The starting design was a nanobody (VHH) modelled against a HicB family antitoxin from a type II toxin-antitoxin system of Alphaproteobacteria.

Target sequence: MTIRYHVTVSRLGDEWRAVCPALRRHGADIGGETREEALTHIDNAIQMILAQMQTDGIPPPPDETVPDSVVLTFAAEGEAE

Starting design: QVQLVESGGGSVQAGGSLRLSCAASGTISSIYIMGWFRQAPGKEREGVAALNSNGVPFYYADSVKGRFTVSLDNAKNTVYLQMNSLKPEDTALYYCAALKNRRSFGSVRGFKSYWGQGTQVTVSA

Predicted complex (target, then binder):
């Protein structure tokens, strides 16, 4: 089973900021020096958040669709093994 | 398959420093994310800091930015958390975590997480 989250990536001064609205309270609000770096960082951060939720028995929240966004897709934990 | 051994916790006065270590062993070749979480009494576990397998940090909690530094010693497969300017609100059980089996070729692959047993950090006023 896959789960999808919308993220926004925008320029803030000399840096880039990626935000996942559905997971913002869990720390999915990440900076980077380039757009690509910010996207890579938030992808990794969401994976860590989902891993923590699985370990703690917390169901991941539903996606929050936003305009001008990118969709990142994740597998349910443990499917690869 | 992956064992994580934390060390370096303890008691310190506010303003002090501690360095946590997490040594990874076992089938570690596909670990691509390592990091630190913490849980204070009565609170949810929260992310503190994390880096990728190249040693590049990608996450710090807002509450620790500028005070904590996460780093990797590739030769020892050990991740560190340098904690400076410690505050009583940093008191928590600190867990090391590692993730294997990440996304590849634009398709999503599952990941498996491994967790240490935690090391206690206590900061006195």
């Amino acid at each position: 089973m896959t789960i999808r989250y919308h993220v926004t990536v925008s320029r803030l001064g000399d840096e880039w900021r990626a935000v996942c609205p559905a997971l913002r309270r869990h720390g999915a609000d990440i900076g980077g020096e380039t757009r690509e770096e910010a996207l890579t960082h938030i992808d990794n951060a969401i994976q860590m958040i989902l891993a923590q939720m699985q370990t703690d028995g917390i169901p991941p929240p539903p996606d929050e669709t936003v305009p001008d966004s990118v969709v990142l897709t994740f597998a349910a934990e443990g499917e690869a093994e | 398959q992956v064992q994580l051994v934390e060390s370096g916790g303890g008691s310190v006065q506010a303003g002090g420093s501690l360095r946590l270590s997490c040594a990874a062993s076992g089938t570690i070749s596909s670990i691509y994310i390592m990091g630190w979480f913490r849980q204070a009494p009565g609170k949810e576990r929260e992310g503190v800091a994390a880096l990728n397998s190249n040693g590049v940090p990608f996450y710090y909690a807002d509450s620790v930015k500028g005070r904590f530094t996460v780093s990797l010693d590739n030769a020892k497969n050990t991740v560190y958390l340098q904690m400076n300017s410690l505050k009583p609100e940093d008191t928590a059980l600190y867990y090391c975590a590692a993730l294997k089996n990440r996304r590849s070729f634009g398709s999503v692959r599952g990941f498996k997480s491994y967790w240490g047993q935690g090391t206690q950090v206590t900061v006195s006023a």

All structures and binding changes described here were predicted by computation, not observed. Numbering runs sequentially along each chain, not by an antibody scheme, and residues belong to the binder unless marked as the target's.

The nanobody lay along a target helix. Ile33, Phe37, Ala50 and Phe58 surrounded target Met48, while Leu99 and Phe111 met target Gln47 and Ala51. Framework Arg45 formed a salt bridge with target Asp56, and Val108 in CDR3 reached a target strand.

The first step put serine in place of Phe111, which rested against target Gln47, Leu50 and Ala51. This was predicted to impair binding severely, and the starting sequence remained the working design. No reliable complex emerged, plausibly because a small polar side chain cannot cover the surface that a phenyl ring buries.

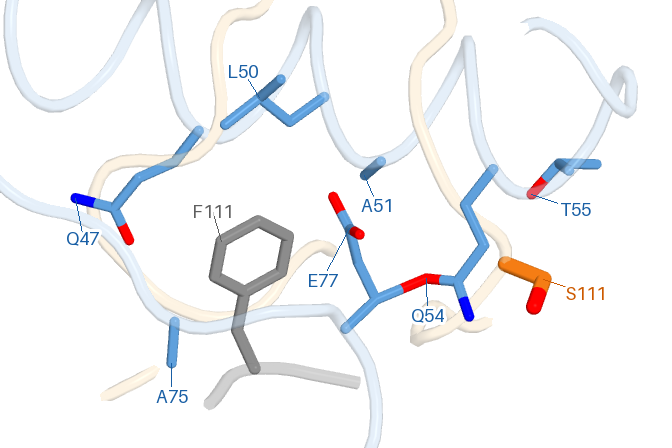
Serine (orange) in place of Phe111 (gray), overlaid on the earlier pose, with target residues (blue) including Gln47, Leu50 and Ala51. Each close-up shows one of several predicted models, with close polar atoms joined by dashes; the discussion ignores those that don't recur across predictions.

Next came alanine in place of Gly110, which grazed target Ala75, and arginine in place of Tyr114, which had no stable target contact. The calculation strongly disfavored the pair and settled on no binding position. The old contacts did not explain so large a loss.

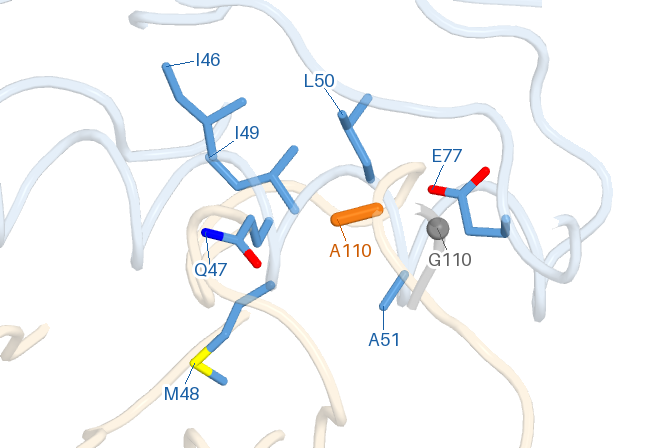
Alanine in place of Gly110, overlaid on the earlier pose, with target Gln47, Leu50 and Glu77.

Methionine was then tried in place of Val108, which lay against target Thr73 and Ala75. The modelled interaction became much weaker, with no dependable pose. A long, flexible side chain may fit this strand less well than compact, branched valine.

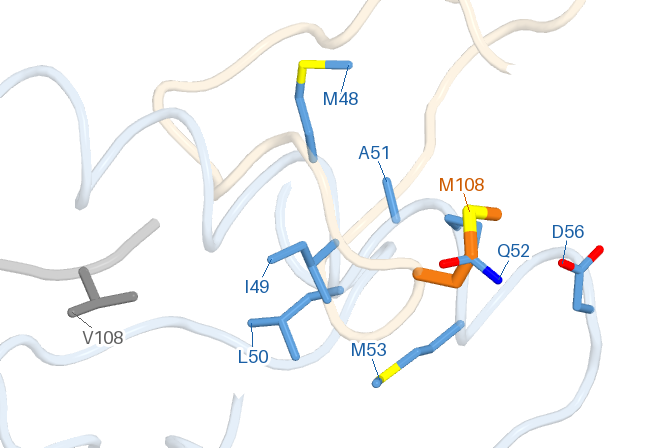
Methionine in place of Val108, overlaid on the earlier pose, with target Met48, Ala51 and Gln52.

The fourth step placed tryptophan in place of Leu99, a neighbor of target Gln47 and Ala51, and threonine in place of Ser113, which brushed target Ala51 and Thr55. By the model, this variant was far less likely to bind. Its placement was uncertain; the bulky indole may have crowded the helix, though neither edit was tested alone.

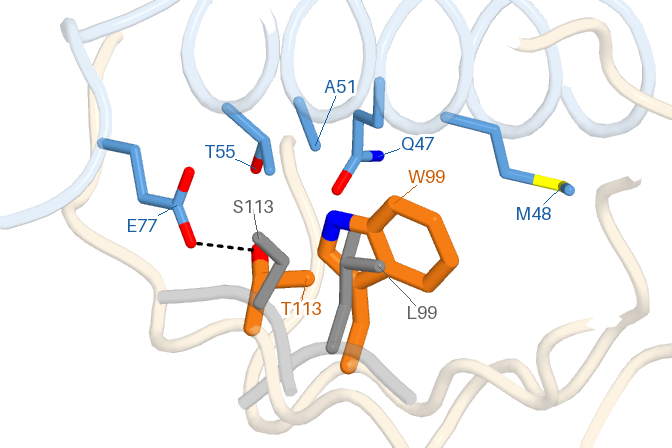
Tryptophan in place of Leu99 and threonine in place of Ser113, with target Gln47, Ala51 and Thr55.

Tyrosine in place of Ile33, which touched target Asn44 and Met48, came with histidine in place of Val108 on the target strand. The variant was predicted to bind far more weakly and found no convincing pose. Either ring could have been too large for a site previously filled by an aliphatic side chain.

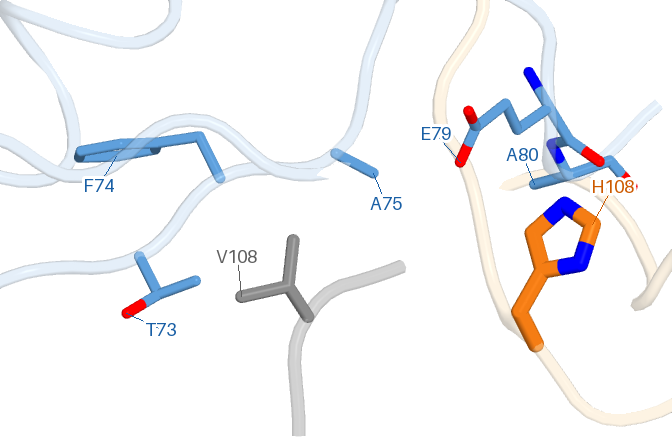
Histidine in place of Val108, overlaid on the earlier pose, with target Thr73, Phe74 and Ala75.

The sixth step combined arginine in place of Asn101, which met target Ala80, with histidine in place of Lys112, which had no regular target partner. Predicted binding was greatly impaired. Without a trustworthy complex, the cause remained unclear.

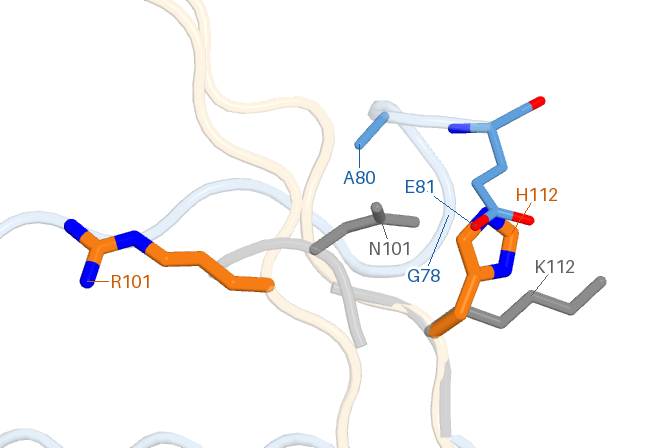
Arginine in place of Asn101 and histidine in place of Lys112, overlaid on the earlier pose, with target Gly78, Ala80 and Glu81.

Threonine then went in place of Ile28, a CDR1 residue without lasting target contact. The edit was predicted to improve binding and entered the working design. Thr28 also stayed off the target, although Arg102 gained contact with target Glu81. Any effect was presumably indirect.

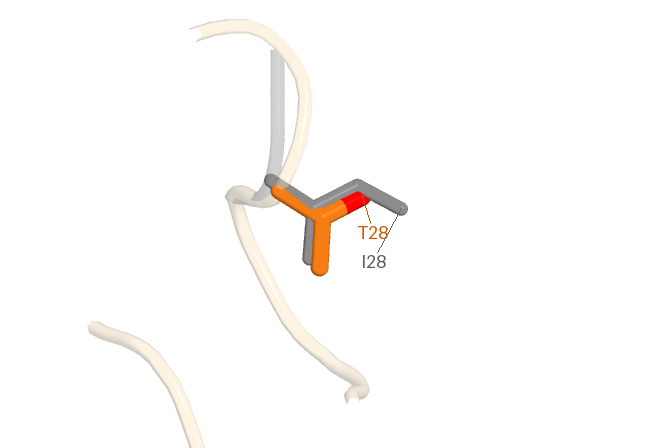
Threonine in place of Ile28, with no target residue near enough to show.

The eighth step put methionine in place of Ile33 (beside target Asn44 and Met48), tyrosine in place of Phe105 (on target Ala80) and leucine in place of Gly110 (just reaching target Ala75). The modelled interaction was about as strong as before, and the edits were dropped. Met33 added target Gln47, Leu110 met target Ala75 and Glu77, and Phe111 gained a backbone hydrogen bond to target Ala75. However, Tyr105 left the target and Trp115 lost its hydrogen bond to target Thr55, so gains and losses may have cancelled.

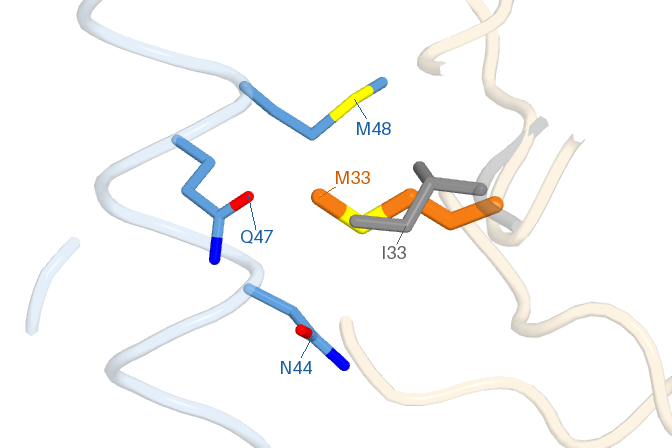
Methionine in place of Ile33, with target Asn44, Gln47 and Met48.

Methionine in place of Phe58, which spanned target His41, Asn44, Ala45 and Met48, was paired with lysine in place of the noncontacting Tyr114. The pair was heavily disfavored by the calculation, leaving no credible pose. Losing the broad ring was a plausible cause, but this was also the second setback involving a positive charge at position 114.

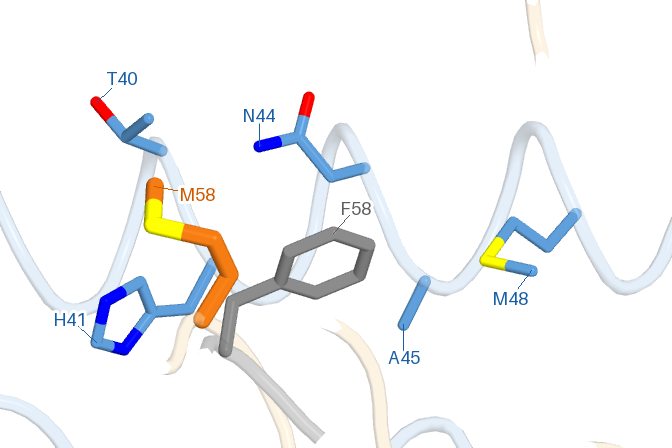
Methionine in place of Phe58, with target His41, Asn44, Ala45 and Met48.

The tenth step tried proline in place of Phe111, still against target Gln47, Leu50 and Ala51. Binding became much less likely, by the model, and no pose was secure. As with serine, the missing ring probably mattered, and proline also removes a backbone hydrogen bond donor.

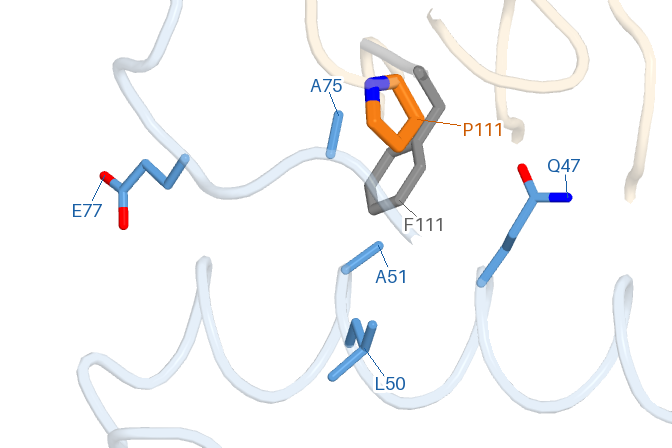
Proline in place of Phe111, with target Gln47, Leu50 and Ala51.

Three edits followed: tyrosine in place of Arg102, which formed a salt bridge with target Glu81; tyrosine in place of Phe111 on the target helix; and asparagine in place of Ser113, which hydrogen-bonded to target Glu77. The modelled interaction weakened sharply and had no settled geometry. Lost polar pairings or a hydroxyl forced into a nonpolar site could have been responsible.

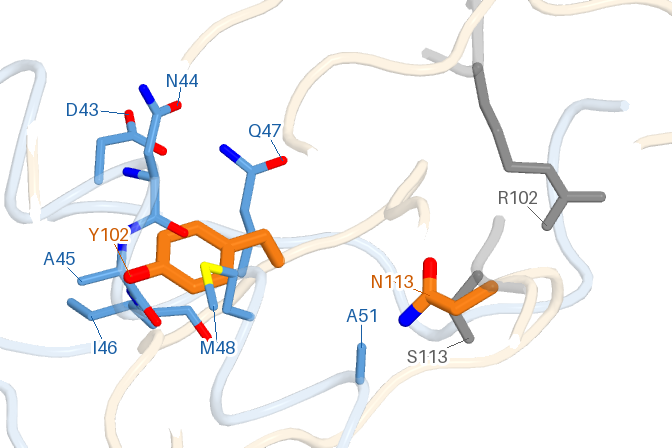
Tyrosine in place of Arg102 and asparagine in place of Ser113, overlaid on the earlier pose, with target Asp43, Gln47 and Met48.

The twelfth step put threonine in place of Val108, which by then contacted target Thr2, Thr73, Phe74 and Ala75. This variant was predicted to bind more weakly and was set aside. Thr108 kept the strand contacts but lost target Thr2, while Phe58 lost target Met48 and Arg102 no longer lay against target Glu81. Since threonine resembles valine in shape, the site seemed to prefer a side chain both compact and nonpolar.

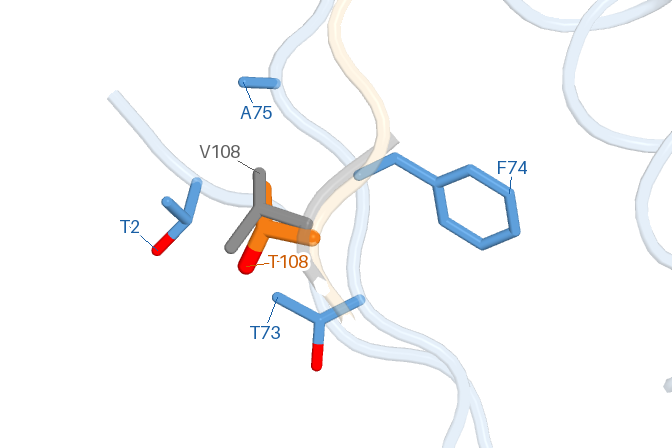
Threonine in place of Val108, with target Thr2, Thr73, Phe74 and Ala75.

Next were threonine in place of Arg102, tyrosine in place of Arg109 and glycine in place of Ser113. The old residues paired with target Glu81, Asp43 and Glu77, respectively, and Arg109 also made backbone hydrogen bonds to target Thr73 and Ala75. Together the edits were predicted to impair binding greatly. No clear pose remained, perhaps because several acidic groups lost their partners at once.

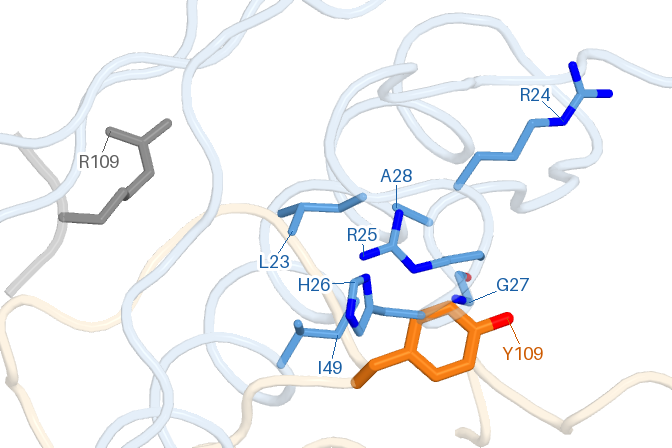
Tyrosine in place of Arg109, overlaid on the earlier pose, with target Arg25, His26 and Gly27.

The fourteenth step put glycine in place of Ser107, threonine in place of Val108 and isoleucine in place of Gly110. Val108 sat on the strand, while Ser107 and Gly110 only skimmed target Thr73 and Ala75, respectively. The calculation favored the trio, which joined the working design. Ile110 reached target Glu77 and Ala80, Phe111 gained a backbone hydrogen bond to target Ala75, and Asn101 replaced Tyr32 in hydrogen-bonding to target Gln47. Because Thr108 alone had been disfavored, the benefit probably came from its companions or from the combination reshaping the loop.

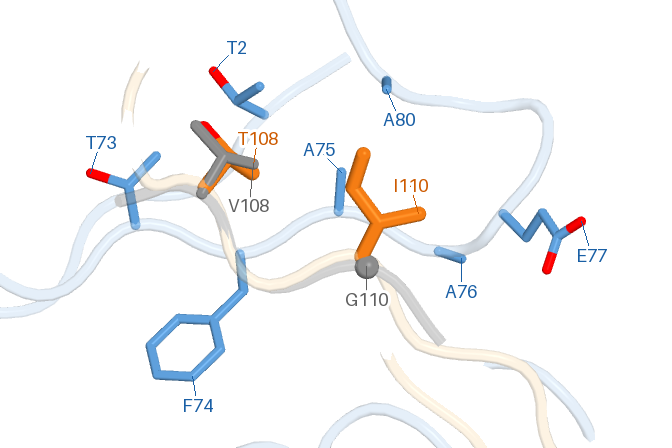
Threonine in place of Val108 and isoleucine in place of Gly110, with target Thr73, Ala75, Glu77 and Ala80.

Valine was then tested in place of Leu99, which touched target Gln47 and Ala51. Predicted binding was essentially unchanged, and leucine stayed. The shorter valine made only glancing contact with target Gln47 and Met48, but a new salt bridge from Arg103 to target Asp43 may have compensated.

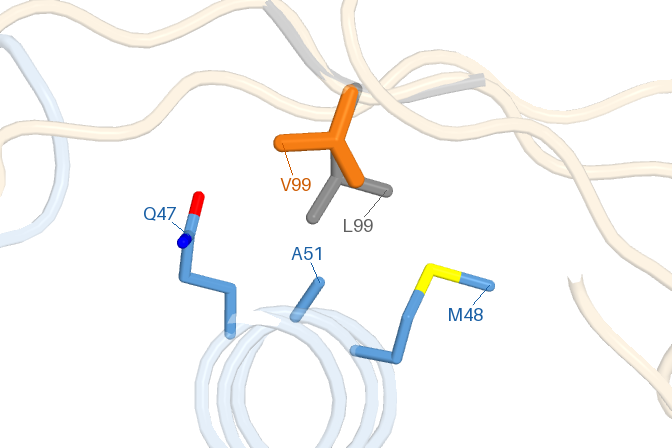
Valine in place of Leu99, with target Gln47, Met48 and Ala51.

The sixteenth step introduced serine in place of Tyr32 and leucine in place of Ile33. Both old residues touched target Asn44, the tyrosine with a hydrogen bond. The variant was predicted to bind more tightly and became the working design. Ser32 made no persistent contact, but Leu33 covered target Asn44, Gln47 and Met48. Leu99 gained target Met48, Phe111 regained target Gln47, and Arg103 paired with target Asp43. Closer seating on the helix seemed likely, though neither edit could be credited separately.

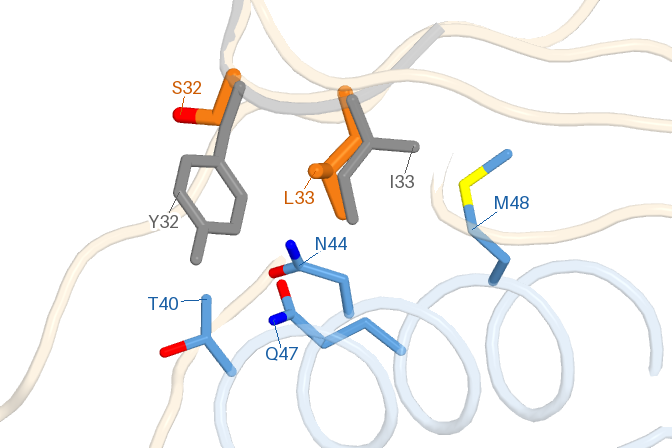
Leucine in place of Ile33 and serine in place of Tyr32, with target Asn44, Gln47 and Met48.

Then came isoleucine in place of Leu33, alanine in place of Phe58 and isoleucine in place of Leu99, all positions touching target Met48 and its helical neighbors. The modelled interaction grew far weaker, and the edits were discarded. Ile33 kept its contacts and Ile99 lost target Ala51, while Ala58 retained only target His41. Removing the ring was the likeliest cause, although it was not isolated.

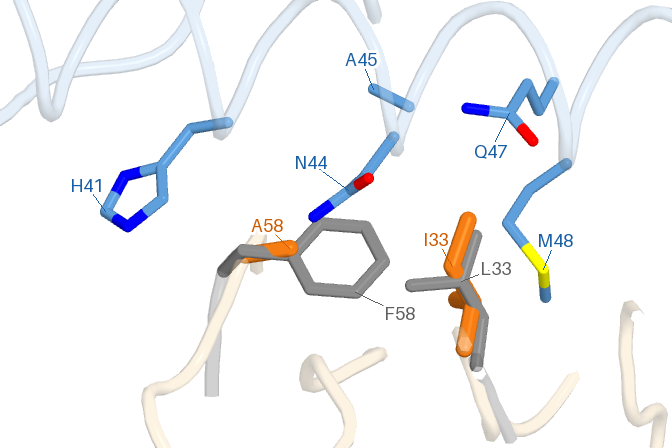
Alanine in place of Phe58 and isoleucine in place of Leu33, with target His41, Asn44, Gln47 and Met48.

The best design was therefore that of the sixteenth step, carrying Thr28, Ser32, Leu33, Gly107, Thr108 and Ile110. It was predicted to bind much more tightly than the start, with a confidently modelled interface.

Final design: QVQLVESGGGSVQAGGSLRLSCAASGTTSSISLMGWFRQAPGKEREGVAALNSNGVPFYYADSVKGRFTVSLDNAKNTVYLQMNSLKPEDTALYYCAALKNRRSFGGTRIFKSYWGQGTQVTVSA

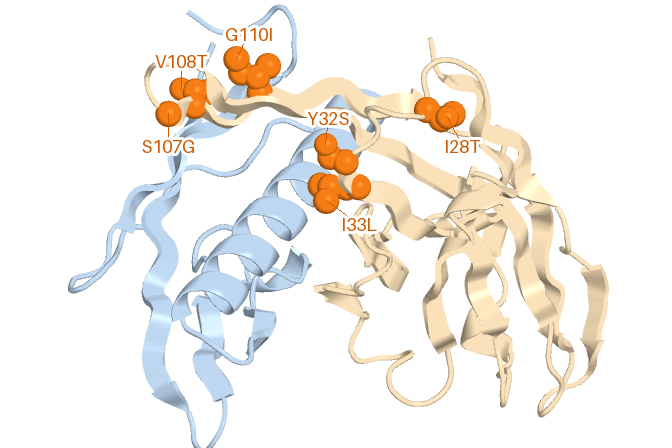
The final complex, with the target pale blue, the binder pale orange and side chains that differ from the start as orange spheres.

For this target, the predictions favored nonpolar cover of the helix around target Gln47, Met48 and Ala51: phenylalanine at binder positions 58 and 111 and medium-sized aliphatic side chains at 33 and 99, supported by Phe37 and Trp115. Along the target strand, they favored a compact residue at 108, with threonine succeeding only alongside Gly107 and Ile110, and backbone pairing through Arg109 and Phe111. Arginines at 45, 102, 103 and 109 complemented the acidic target residues Asp56, Glu77 and Asp43.

The clearest things to avoid were removing the ring at 111 and lengthening the side chain at 108. Less certainly, because the edits came in groups, the predictions also argued against losing Phe58, placing rings at 33 or 99, putting a positive charge at 114 and stripping away the partners of the target's acidic side chains.